# Building a Nanobody Binder for a Serine/Threonine-Protein Phosphatase

The most distinctive feature of this site was a tyrosine on a target helix, its aromatic ring open to the binder. Around it lay an arginine, a tryptophan and a glycine-containing loop, so the site offered greasy surface and charge side by side. The target was a eukaryotic serine/threonine-protein phosphatase, an enzyme that removes phosphate groups from proteins. The binder was a nanobody, which makes most of its contacts through three loops, CDR1 to CDR3. Every structure and every outcome below was computed, not measured, so each effect on binding is a prediction.

Target sequence: SIDEDNVRLSSSTLLRGCRPGKIVQMSEAEVRGLCIKSREIFLSQPILLELEAPLKICGDIHGQYTDLLRLFEYGGFPPEANYLFLGDYVDRGKQSLETICLLLAYKIKYPENFFLLRGNHECASINRIYGFYDECKRRFNIKLWKTFTDCFNCLPIAAIVDEKIFCCHGGLSPDLQSMEQIRRIMRPTDVPDTGLLCDLLWSDPDKDVQGWGENDRGVSFTFGADVVSKFLNRHDLDLICRAHQVLHFINVISTIKSI

Starting nanobody sequence: EVQLVESGGGLVQPGGSLRLSCTASGMKRIKLYTGWYRQAPGNQRELAATIDIDGELTYADSVKGRFTISRDKNTVYLQMNSLKPEDTAVYYCHLDALSMQRGEYSYWGQGTQVTVSS

Folding the sequences together gives this model.
Amino acid sequence: SIDEDNVRLSSSTLLRGCRPGKIVQMSEAEVRGLCIKSREIFLSQPILLELEAPLKICGDIHGQYTDLLRLFEYGGFPPEANYLFLGDYVDRGKQSLETICLLLAYKIKYPENFFLLRGNHECASINRIYGFYDECKRRFNIKLWKTFTDCFNCLPIAAIVDEKIFCCHGGLSPDLQSMEQIRRIMRPTDVPDTGLLCDLLWSDPDKDVQGWGENDRGVSFTFGADVVSKFLNRHDLDLICRAHQVLHFINVISTIKSI
Amino acid sequence: EVQLVESGGGLVQPGGSLRLSCTASGMKRIKLYTGWYRQAPGNQRELAATIDIDGELTYADSVKGRFTISRDKNTVYLQMNSLKPEDTAVYYCHLDALSMQRGEYSYWGQGTQVTVSS
């Protein structure tokens, strides 16, 4: 069909042109095709991913397309390395569209070697505010932004790497008792104001908190080292890997923190 | 209903410091932007500093390096150092909040006067 042909063409063009200093142009039809095809792939794969090393784990990108290209130069362009991104692809930076489209193109091309989790910015209510909606409206239209929303509502939420590393964008939830609760979350879904899904995308560790605390963001919770220790013990895990790290969203996550 | 209560304004000599506080009460909503705007006589209200949902800070060029915004739970602070007569204004606490069910809300404090003069 026309949509499948557009996906094939845009994937090839984008991947050939994804080098620093090159301008990549995308038609509305090509961008829509990326969203539709990747959405199908997200739904065909588990919401809680079970992955194996070797795997490069990457935090926030926020529309920094040039930094994303540098990350791939350093770590290897797919499929030279396997990747897990922890969310927050859009907003703030000036090239959210190039950023998310490249990531979706790689997911379509290498669906078993390239993985994307949902961040708190892959939510219409948030990216309506922090830049992505405006970028879509300016460069395309609002209908395309809604097409991205449909895609984001199908992103997986968490991953377990080598049966030992729990990965998500935000952190833990007081509602999380078993991994099956994550598996039961039905997609497509918006992000609710409270509850397990909200907490996985919004919660933060806090070294000064025992148990669960108030979160400065006005949503979800903070969690202390005692909560982390109990969670790791209960589920036979070694560490939690999350985004929201200082400075460099380019880094492969080497610092495992929040304990 | 959300209430924003400012404090810390006053009269200060050029080169001096003040610390403004703003405490929000009565809400559990996503805090999209919290910060400070100011309005000098005869001018439009302008942004001084904000902190967003992810802790990212934004400062007006005119205050950068002299003002520091921070937050702790339901209180947002503005540390104002090296104050100049041009900083004389009413400073308003602002909260841009989100309810997923009802949308975006804008809340303003009543304002606190900052006067910088000899």
């Amino acid at each position: 069909s026309i949509d499948e042909d557009n996906v094939r063409l845009s994937s090839s063009t984008l991947l050939r042109g994804c080098r620093p200093g090159k301008i990549v142009q995308m038609s509305e039809a090509e961008v829509r095709g990326l969203c539709i095809k990747s959405r199908e792939i997200f739904l065909s794969q588990p919401i809680l991913l079970e992955l194996e090393a070797p795997l490069k784990i990457c935090g926030d990108i926020h529309g920094q397309y040039t930094d994303l290209l540098r990350l791939f130069e350093y770590g290897g362009f797919p499929p030279e390395a396997n990747y897990l991104f922890l969310g927050d692809y859009v907003d703030r930076g000036k090239q959210s569209l190039e950023t998310i489209c490249l990531l979706l193109a790689y997911k379509i091309k290498y669906p078993e070697n390239f993985f994307l989790l949902r961040g708190n910015h892959e939510c219409a209510s948030i990216n309506r505010i922090y830049g992505f909606y405006d970028e879509c409206k300016r460069r395309f239209n609002i209908k395309l932004w809604k097409t991205f929303t449909d895609c984001f509502n199908c992103l997986p939420i968490a991953a377990i790497v080598d049966e030992k590393i729990f990965c998500c964008h935000g952190g833990l939830s007081p509602d999380l008792q078993s991994m099956e609760q994550i598996r039961r979350i039905m997609r497509p879904t918006d992000v609710p104001d409270t509850g397990l899904l909200c907490d996985l995308l919004w919660s933060d560790p806090d070294k000064d908190v025992q148990g669960w605390g108030e979160n400065d963001r006005g949503v979800s919770f903070t969690f202390g080292a005692d909560v982390v220790s109990k969670f790791l013990n209960r589920h036979d895990l070694d560490l939690i890997c999350r985004a929201h790290q200082v400075l460099h969203f380019i880094n492969v996550i080497s610092t495992i923190k929040s304990i | 209903e959300v209430q924003l209560v400012e404090s810390g304004g006053g009269l200060v000599q050029p080169g001096g410091s003040l610390r403004l506080s703003c405490t929000a009460s009565g809400m559990k909503r996503i805090k999209l932007y919290t910060g400070w705007y100011r309005q000098a006589p005869g001018n439009q209200r302008e942004l001084a500093a904000t902190i967003d949902i992810d802790g990212e800070l934004t400062y007006a060029d005119s205050v950068k390096g002299r003002f520091t915004i921070s937050r702790d739970k339901n209180t947002v602070y503005l540390q104002m150092n090296s104050l100049k007569p041009e900083d004389t204004a009413v400073y308003y606490c602002h909260l841009d909040a989100l309810s997923m069910q009802r949308g975006e809300y804008s809340y303003w404090g009543q304002g606190t006067q900052v006067t910088v003069s000899s």

Residues are numbered sequentially along each chain. The target's central tyrosine was Tyr130. In the starting design, binder residues Leu32, Tyr33, Asp52 and Ile53 all packed against it. Asp52 and Asp54 formed salt bridges with the target's Arg92, and Asp54 formed another with Arg217. Leu98 and Met100, in CDR3, covered Ser125 and its neighbors. This was the working design at the outset.

## 1. p.Leu32Phe

This variant carried one change in CDR1, p.Leu32Phe. Predicted change in binding: a large decrease. Leu32 had packed on the target's Ile129 and Tyr130, and its backbone hydrogen-bonded to Tyr130. The model of the variant gave no dependable placement, so Phe32's contacts could not be read. The bulkier ring may have been too large for the space leucine filled. The working design was unchanged.

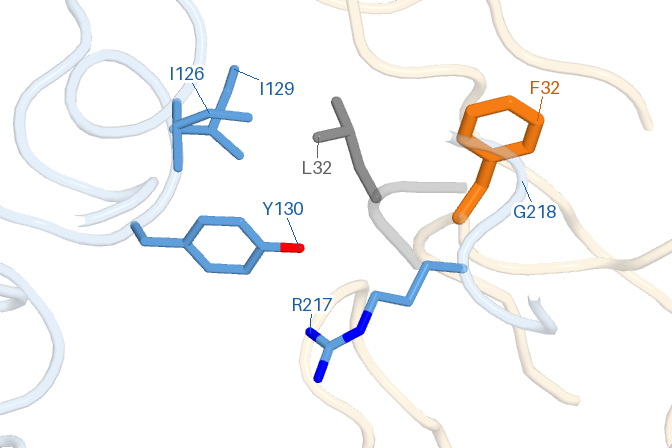
p.Leu32Phe laid onto the earlier design's pose, with the old side chain in gray, the new one in orange and target residues, including Ile129 and Tyr130, in blue. Here and below, any dashes link polar atoms that lie close in one sampled model; a bond that most other predictions lack is treated as absent in the text.

## 2. p.Leu98Phe

The single change here was p.Leu98Phe, in CDR3. Set against the working design, the variant was predicted to be a much weaker binder. Leu98 had packed on the target's Ser125. Phe98 could not be placed with confidence, which left its contacts unknown. As an inference, the larger side chain may have fitted poorly beside this helix. The change was not kept.

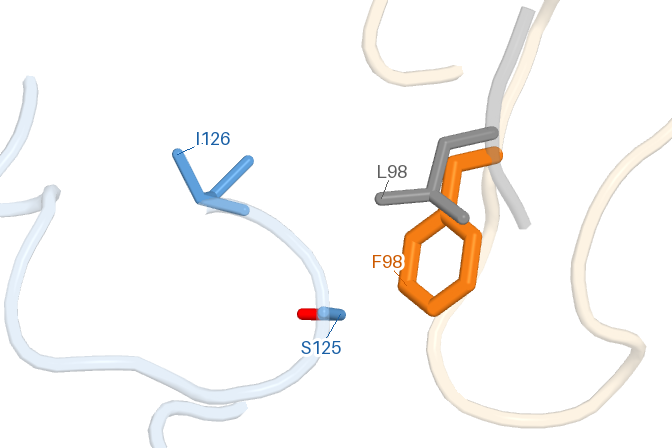
p.Leu98Phe near the target's Ser125 and Ile126.

## 3. p.Ile53Glu

In CDR2, p.Ile53Glu replaced a greasy side chain with an acidic one. The interface was predicted to bind far worse. Ile53 had packed on the target's Tyr130, Trp202 and Arg217, with backbone hydrogen bonds to Tyr130 and Arg217. No trustworthy pose emerged for Glu53. Although Arg217 was close by, a negative charge was probably a poor match for the two aromatic residues. The working design stayed as it was.

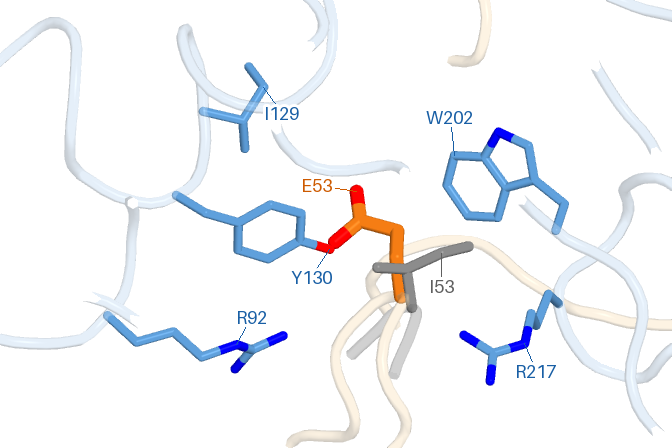
p.Ile53Glu laid onto the earlier design's pose, near the target's Tyr130, Trp202 and Arg217.

## 4. p.Arg29Ala, p.Ile30Val and p.Tyr33His

Three CDR1 changes came together: p.Arg29Ala, p.Ile30Val and p.Tyr33His. Predicted change in binding: essentially none. Arg29 had made only slight contact with the target's Arg217 and Gly218, and Ala29 did much the same. Val30 kept the packing on Trp202 and Val219, and His33 still packed on Tyr130. The retained contacts, including an aromatic ring at position 33, plausibly explain the result. With no gain, the trio was not carried forward.

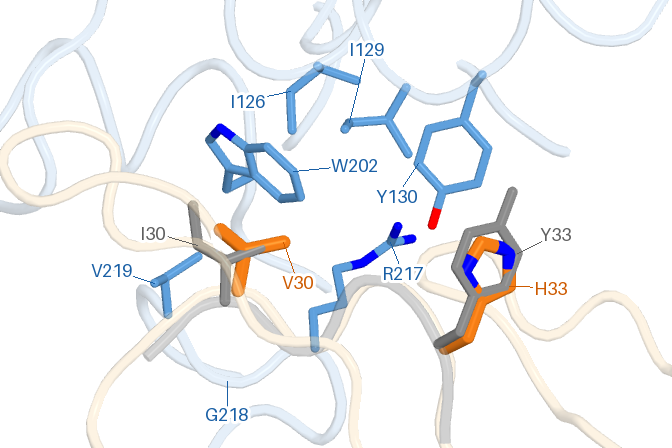
p.Ile30Val and p.Tyr33His, with the target's Tyr130, Trp202 and Val219.

## 5. p.Tyr33Ser

This variant tested position 33 alone, with p.Tyr33Ser. Against the working design, it was predicted to be a much weaker binder. Tyr33 had packed on the target's Tyr130, whereas Ser33 had no reliably modeled position. Serine is small and has no ring, so it probably could not replace that packing. The working design kept Tyr33.

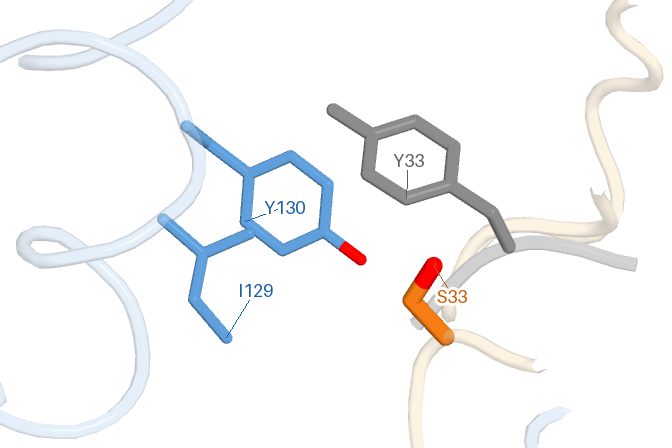
p.Tyr33Ser beside the target's Ile129 and Tyr130.

## 6. p.Leu32Asp

Position 32 was changed again, this time by p.Leu32Asp. The interface was predicted to bind far worse. The leucine's packing on the target's Ile129 and Tyr130 was again at stake, and again the new residue could not be placed securely. A charged side chain was likely ill suited to the greasy patch by Ile129. Leu32 remained.

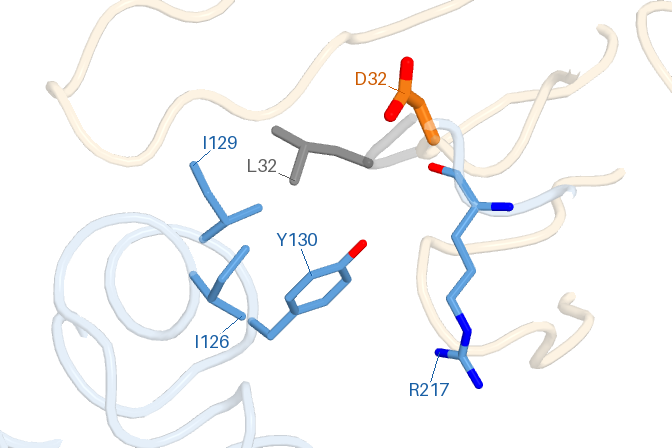
p.Leu32Asp laid onto the earlier design's pose, near the target's Ile129 and Tyr130.

## 7. p.Arg29Ala, p.Asp52Lys and p.Leu98Ala

This variant combined p.Arg29Ala in CDR1, p.Asp52Lys in CDR2 and p.Leu98Ala in CDR3. Predicted change in binding: a large decrease. Asp52 had paired with the target's Arg92 and packed on Tyr130, while Leu98 had packed on Ser125. None of the three new residues had a dependable pose. Lysine would set positive charge against Arg92, a likely problem, but this variant could not separate that from the other changes. The trio was dropped.

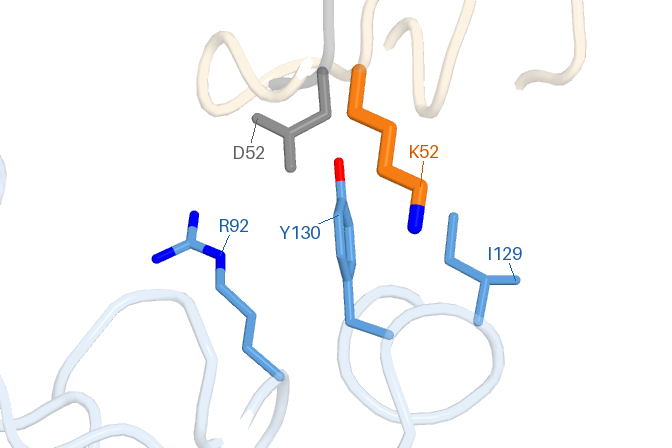
p.Asp52Lys near the target's Arg92 and Tyr130.

## 8. p.Arg29Tyr, p.Lys31Arg and p.Asp96Leu

Two CDR1 changes, p.Arg29Tyr and p.Lys31Arg, came with p.Asp96Leu in CDR3. Against the working design, the variant was predicted to be a stronger binder. Arg31 kept the backbone hydrogen bond with the target's Arg217 and the packing on Arg217 and Gly218, and its side chain added a hydrogen bond to the backbone of Asp216. Tyr29 touched the target as lightly as Arg29 had, and position 96 had no steady contact before or after. The added hydrogen bond may have helped, but the three changes were not tested apart. All three entered the working design.

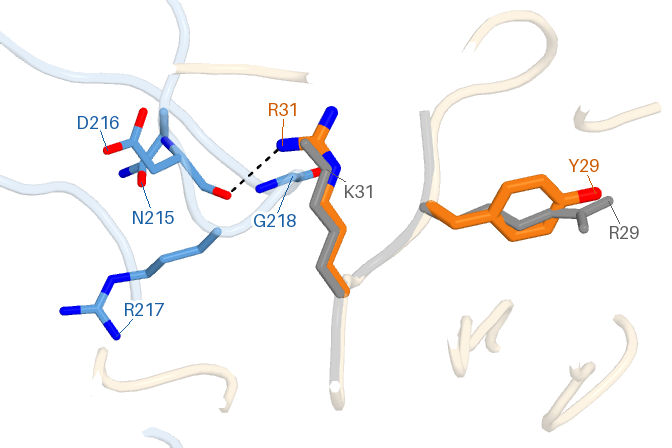
p.Lys31Arg and p.Arg29Tyr, with the target's Asp216, Arg217 and Gly218.

## 9. p.Leu32Pro, p.Tyr33Asp and p.Ile53Leu

The next variant joined p.Leu32Pro and p.Tyr33Asp in CDR1 with p.Ile53Leu in CDR2. Its interface was predicted to bind worse. Pro32 still packed on the target's Ile129 and Tyr130 but lost the backbone hydrogen bond to Tyr130. Asp33 had no steady contact, and Leu53 packed only on Arg217. Arg31 also lost its backbone bond with Arg217, while Leu98 gained packing on Ile126. The reduced contact around Tyr130 probably mattered, though no single change can be blamed. None was kept.

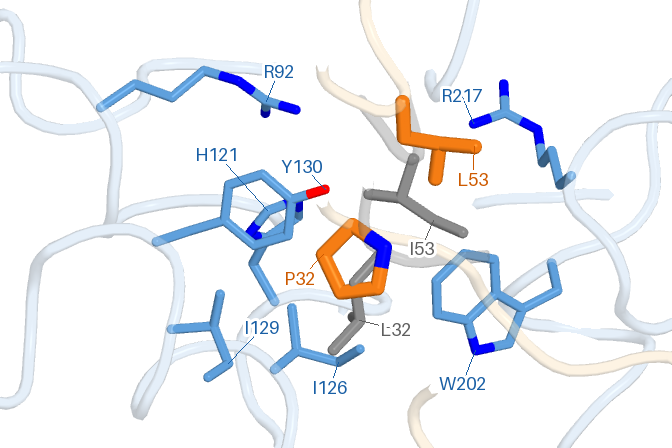
p.Ile53Leu and p.Leu32Pro near the target's Ile129, Tyr130, Trp202 and Arg217.

## 10. p.Ile53Val

Here p.Ile53Val stood alone. Predicted change in binding: an increase. Val53 kept the packing on the target's Tyr130, Trp202 and Arg217, but the backbone hydrogen bonds to Tyr130 and Arg217 no longer appeared. Ile30 gained packing on Ile126. These contacts, with two bonds lost and one packing contact gained, do not clearly explain the improvement. Val53 joined the working design.

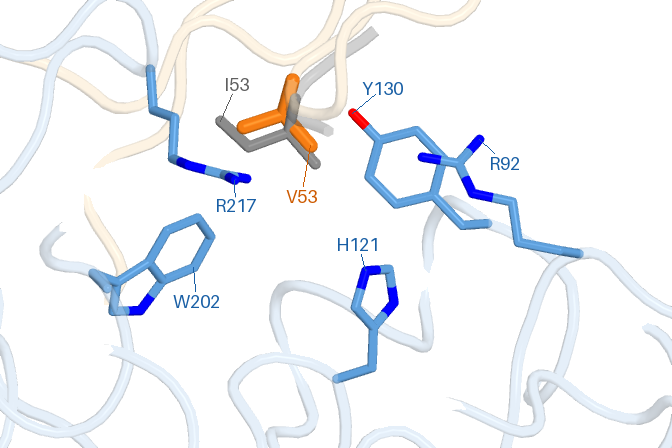
p.Ile53Val beside the target's Tyr130, Trp202 and Arg217.

## 11. p.Asp52Glu

A single CDR2 change, p.Asp52Glu, kept the negative charge but lengthened the side chain. Against the working design, the variant was predicted to be a much weaker binder. Glu52 retained the salt bridge with the target's Arg92 but lost the packing on Tyr130, and Ile30 lost its contact with Ile126. Charge alone was apparently not enough; the shorter acid seemed to suit the space better. Asp52 stayed.

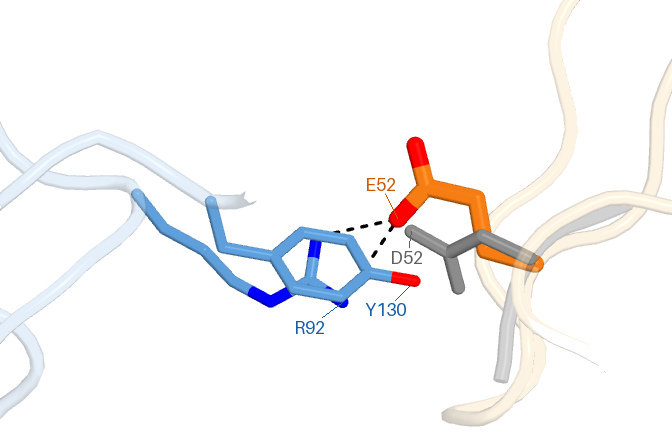
p.Asp52Glu with the target's Arg92 and Tyr130.

## 12. p.Arg31Lys, p.Val53Ile and p.Met100Phe

This variant restored two starting residues, through p.Arg31Lys and p.Val53Ile, and added p.Met100Phe in CDR3. The interface was predicted to bind worse. Lys31 lacked the side-chain hydrogen bond to Asp216's backbone. Ile53 regained its backbone bonds to Tyr130 and Arg217. Met100 had packed on the target's Cys123, Ser125, Val191, Asp193 and Trp202, whereas Phe100 packed on Asp193 alone. That shrunken contact probably contributed, but the changes were not separated. The working design was unchanged.

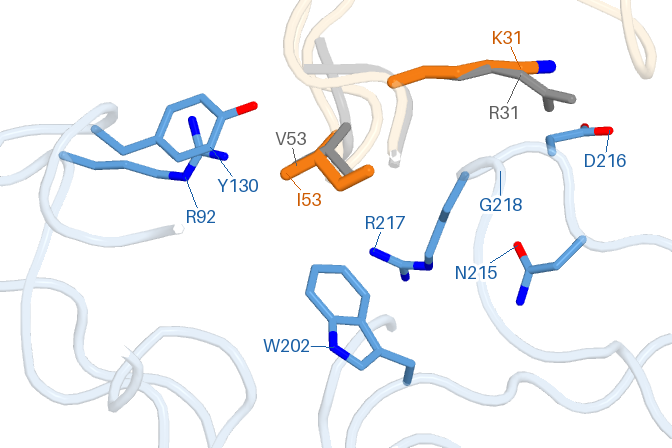
p.Val53Ile and p.Arg31Lys near the target's Tyr130, Trp202, Asp216 and Arg217.

## 13. p.Lys28Asn

At the edge of CDR1, p.Lys28Asn was tried alone. Predicted change in binding: essentially none. Lys28 had only grazed the target's Gly218 and Ser220, and Asn28 made no steady contact. With so little contact to lose, a neutral result is unsurprising. The change was not carried forward.

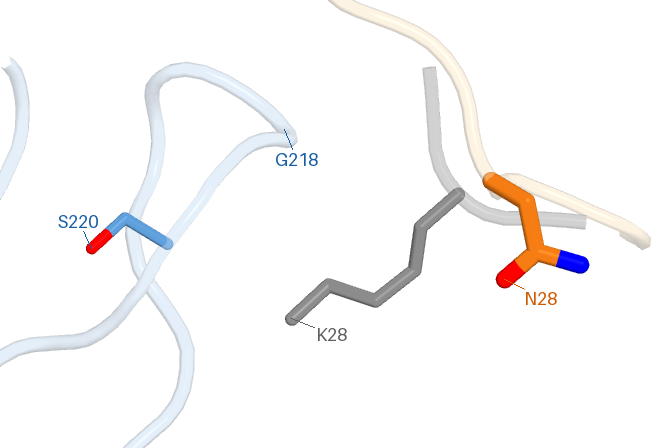
p.Lys28Asn near the target's Gly218 and Ser220.

## 14. p.Asp54Ile

In CDR2, p.Asp54Ile exchanged an acid for a greasy side chain. Against the working design, the variant was predicted to be a weaker binder. Asp54 had formed salt bridges with the target's Arg92 and Arg217 and a hydrogen bond to His121. Ile54 packed on Arg92 and Tyr130 instead. Losing the negative charge near two arginines is the likeliest reason. Asp54 was retained.

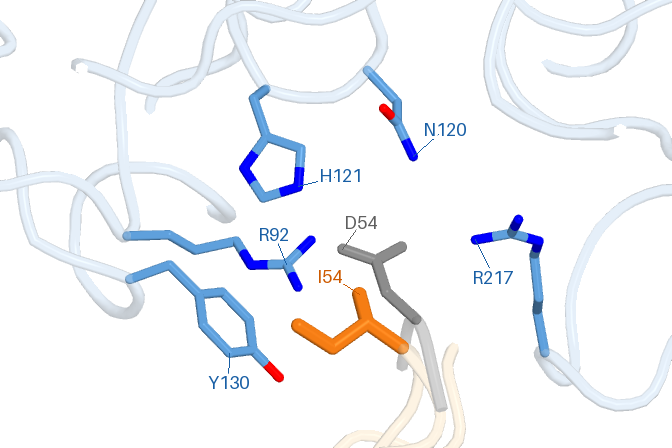
p.Asp54Ile with the target's Arg92, His121, Tyr130 and Arg217.

## 15. p.Lys28Leu, p.Asp52Trp and p.Val53Tyr

This variant joined p.Lys28Leu in CDR1 with p.Asp52Trp and p.Val53Tyr in CDR2. The interface was predicted to bind far worse. Trp52 lost the salt bridge with the target's Arg92 and made only faint contact with Ile129 and Tyr130. Tyr53 packed on Asp216 and Arg217, no longer on Tyr130 or Trp202. The binder's modeled pose shifted as a whole. The two bulky CDR2 residues may have forced that movement, but their effects cannot be divided. The trio was set aside.

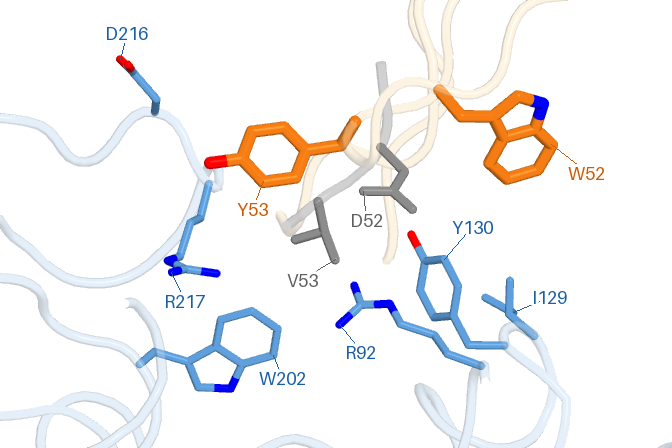
p.Val53Tyr and p.Asp52Trp near the target's Arg92, Tyr130, Trp202 and Arg217.

## 16. p.Leu32Tyr, p.Asp52Trp and p.Ser99Asn

One change fell in each loop: p.Leu32Tyr, p.Asp52Trp and p.Ser99Asn. Predicted change in binding: a large decrease. The contacts at risk were Leu32's packing on the target's Ile129 and Tyr130, Asp52's salt bridge with Arg92, and Ser99's hydrogen bond to Asp193. The new residues had no settled pose. Tryptophan cannot supply the lost negative charge, a plausible factor among three. The working design held.

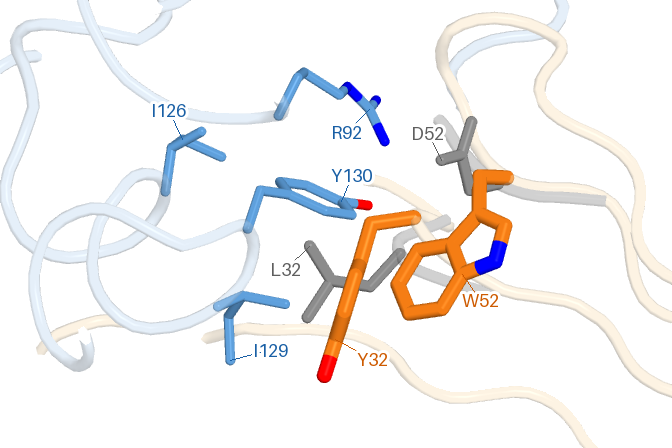
p.Leu32Tyr and p.Asp52Trp laid onto the earlier design's pose, near the target's Arg92, Ile129 and Tyr130.

## 17. p.Lys28Arg, p.Asp52Asn and p.Leu98Tyr

This variant brought together p.Lys28Arg, p.Asp52Asn and p.Leu98Tyr. Against the working design, it was predicted to be a much weaker binder. Asp52 and Leu98 had contacted the target's Arg92, Tyr130 and Ser125; their replacements, like Arg28, could not be positioned reliably. Asparagine is uncharged and could not keep the salt bridge with Arg92, though the other changes may also have contributed. None was adopted.

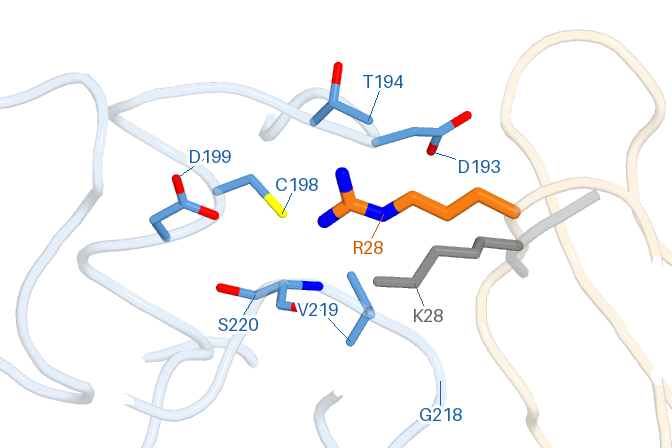
p.Lys28Arg near the target's Gly218, Val219 and Ser220.

## The best design

The best design was therefore the tenth variant. It carried p.Arg29Tyr, p.Lys31Arg, p.Ile53Val and p.Asp96Leu, and was predicted to bind far better than the start. Confidence in its modeled interface was moderate.

Final nanobody sequence: EVQLVESGGGLVQPGGSLRLSCTASGMKYIRLYTGWYRQAPGNQRELAATIDVDGELTYADSVKGRFTISRDKNTVYLQMNSLKPEDTAVYYCHLLALSMQRGEYSYWGQGTQVTVSS

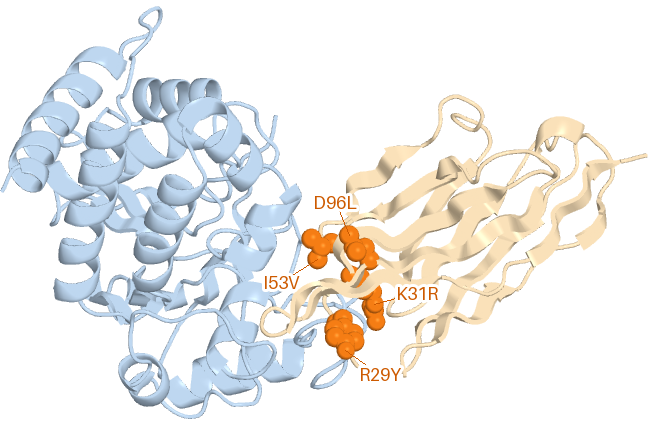
The whole final complex, with the target in pale blue, the binder in pale orange and the side chains that differ from the start as orange spheres.

## What this target wants from a binder

The predictions favor a compact, greasy core around the target's Tyr130, framed by acids that meet its arginines. At binder position 32 they favor leucine: phenylalanine and aspartate each brought a large predicted loss alone, and proline and tyrosine appeared only in losing combinations. Position 33 seems to need an aromatic ring. Tyrosine served well and histidine was tolerated in a neutral combination, but serine alone was costly.

Position 53 favors valine over isoleucine, for reasons the contacts leave unclear. Glutamate there was strongly disfavored, and leucine and tyrosine occurred only in weaker combinations. Position 98 favors leucine over phenylalanine; alanine and tyrosine remain less certain because they were tested only in company. Methionine at 100 made broad contact, and its one replacement, phenylalanine, came in a losing combination.

For charge, the predictions favor aspartate at both 52 and 54, facing Arg92, with Asp54 also reaching Arg217. At 52, even glutamate was a poor substitute. Arginine at 31 is a reasonable choice beside Asp216, although its benefit was never isolated. Position 28 appears more forgiving, since asparagine changed little there.

What the predictions advise against, then, is acid in the greasy core, loss of the acids facing the arginines, and larger side chains chosen for their size alone.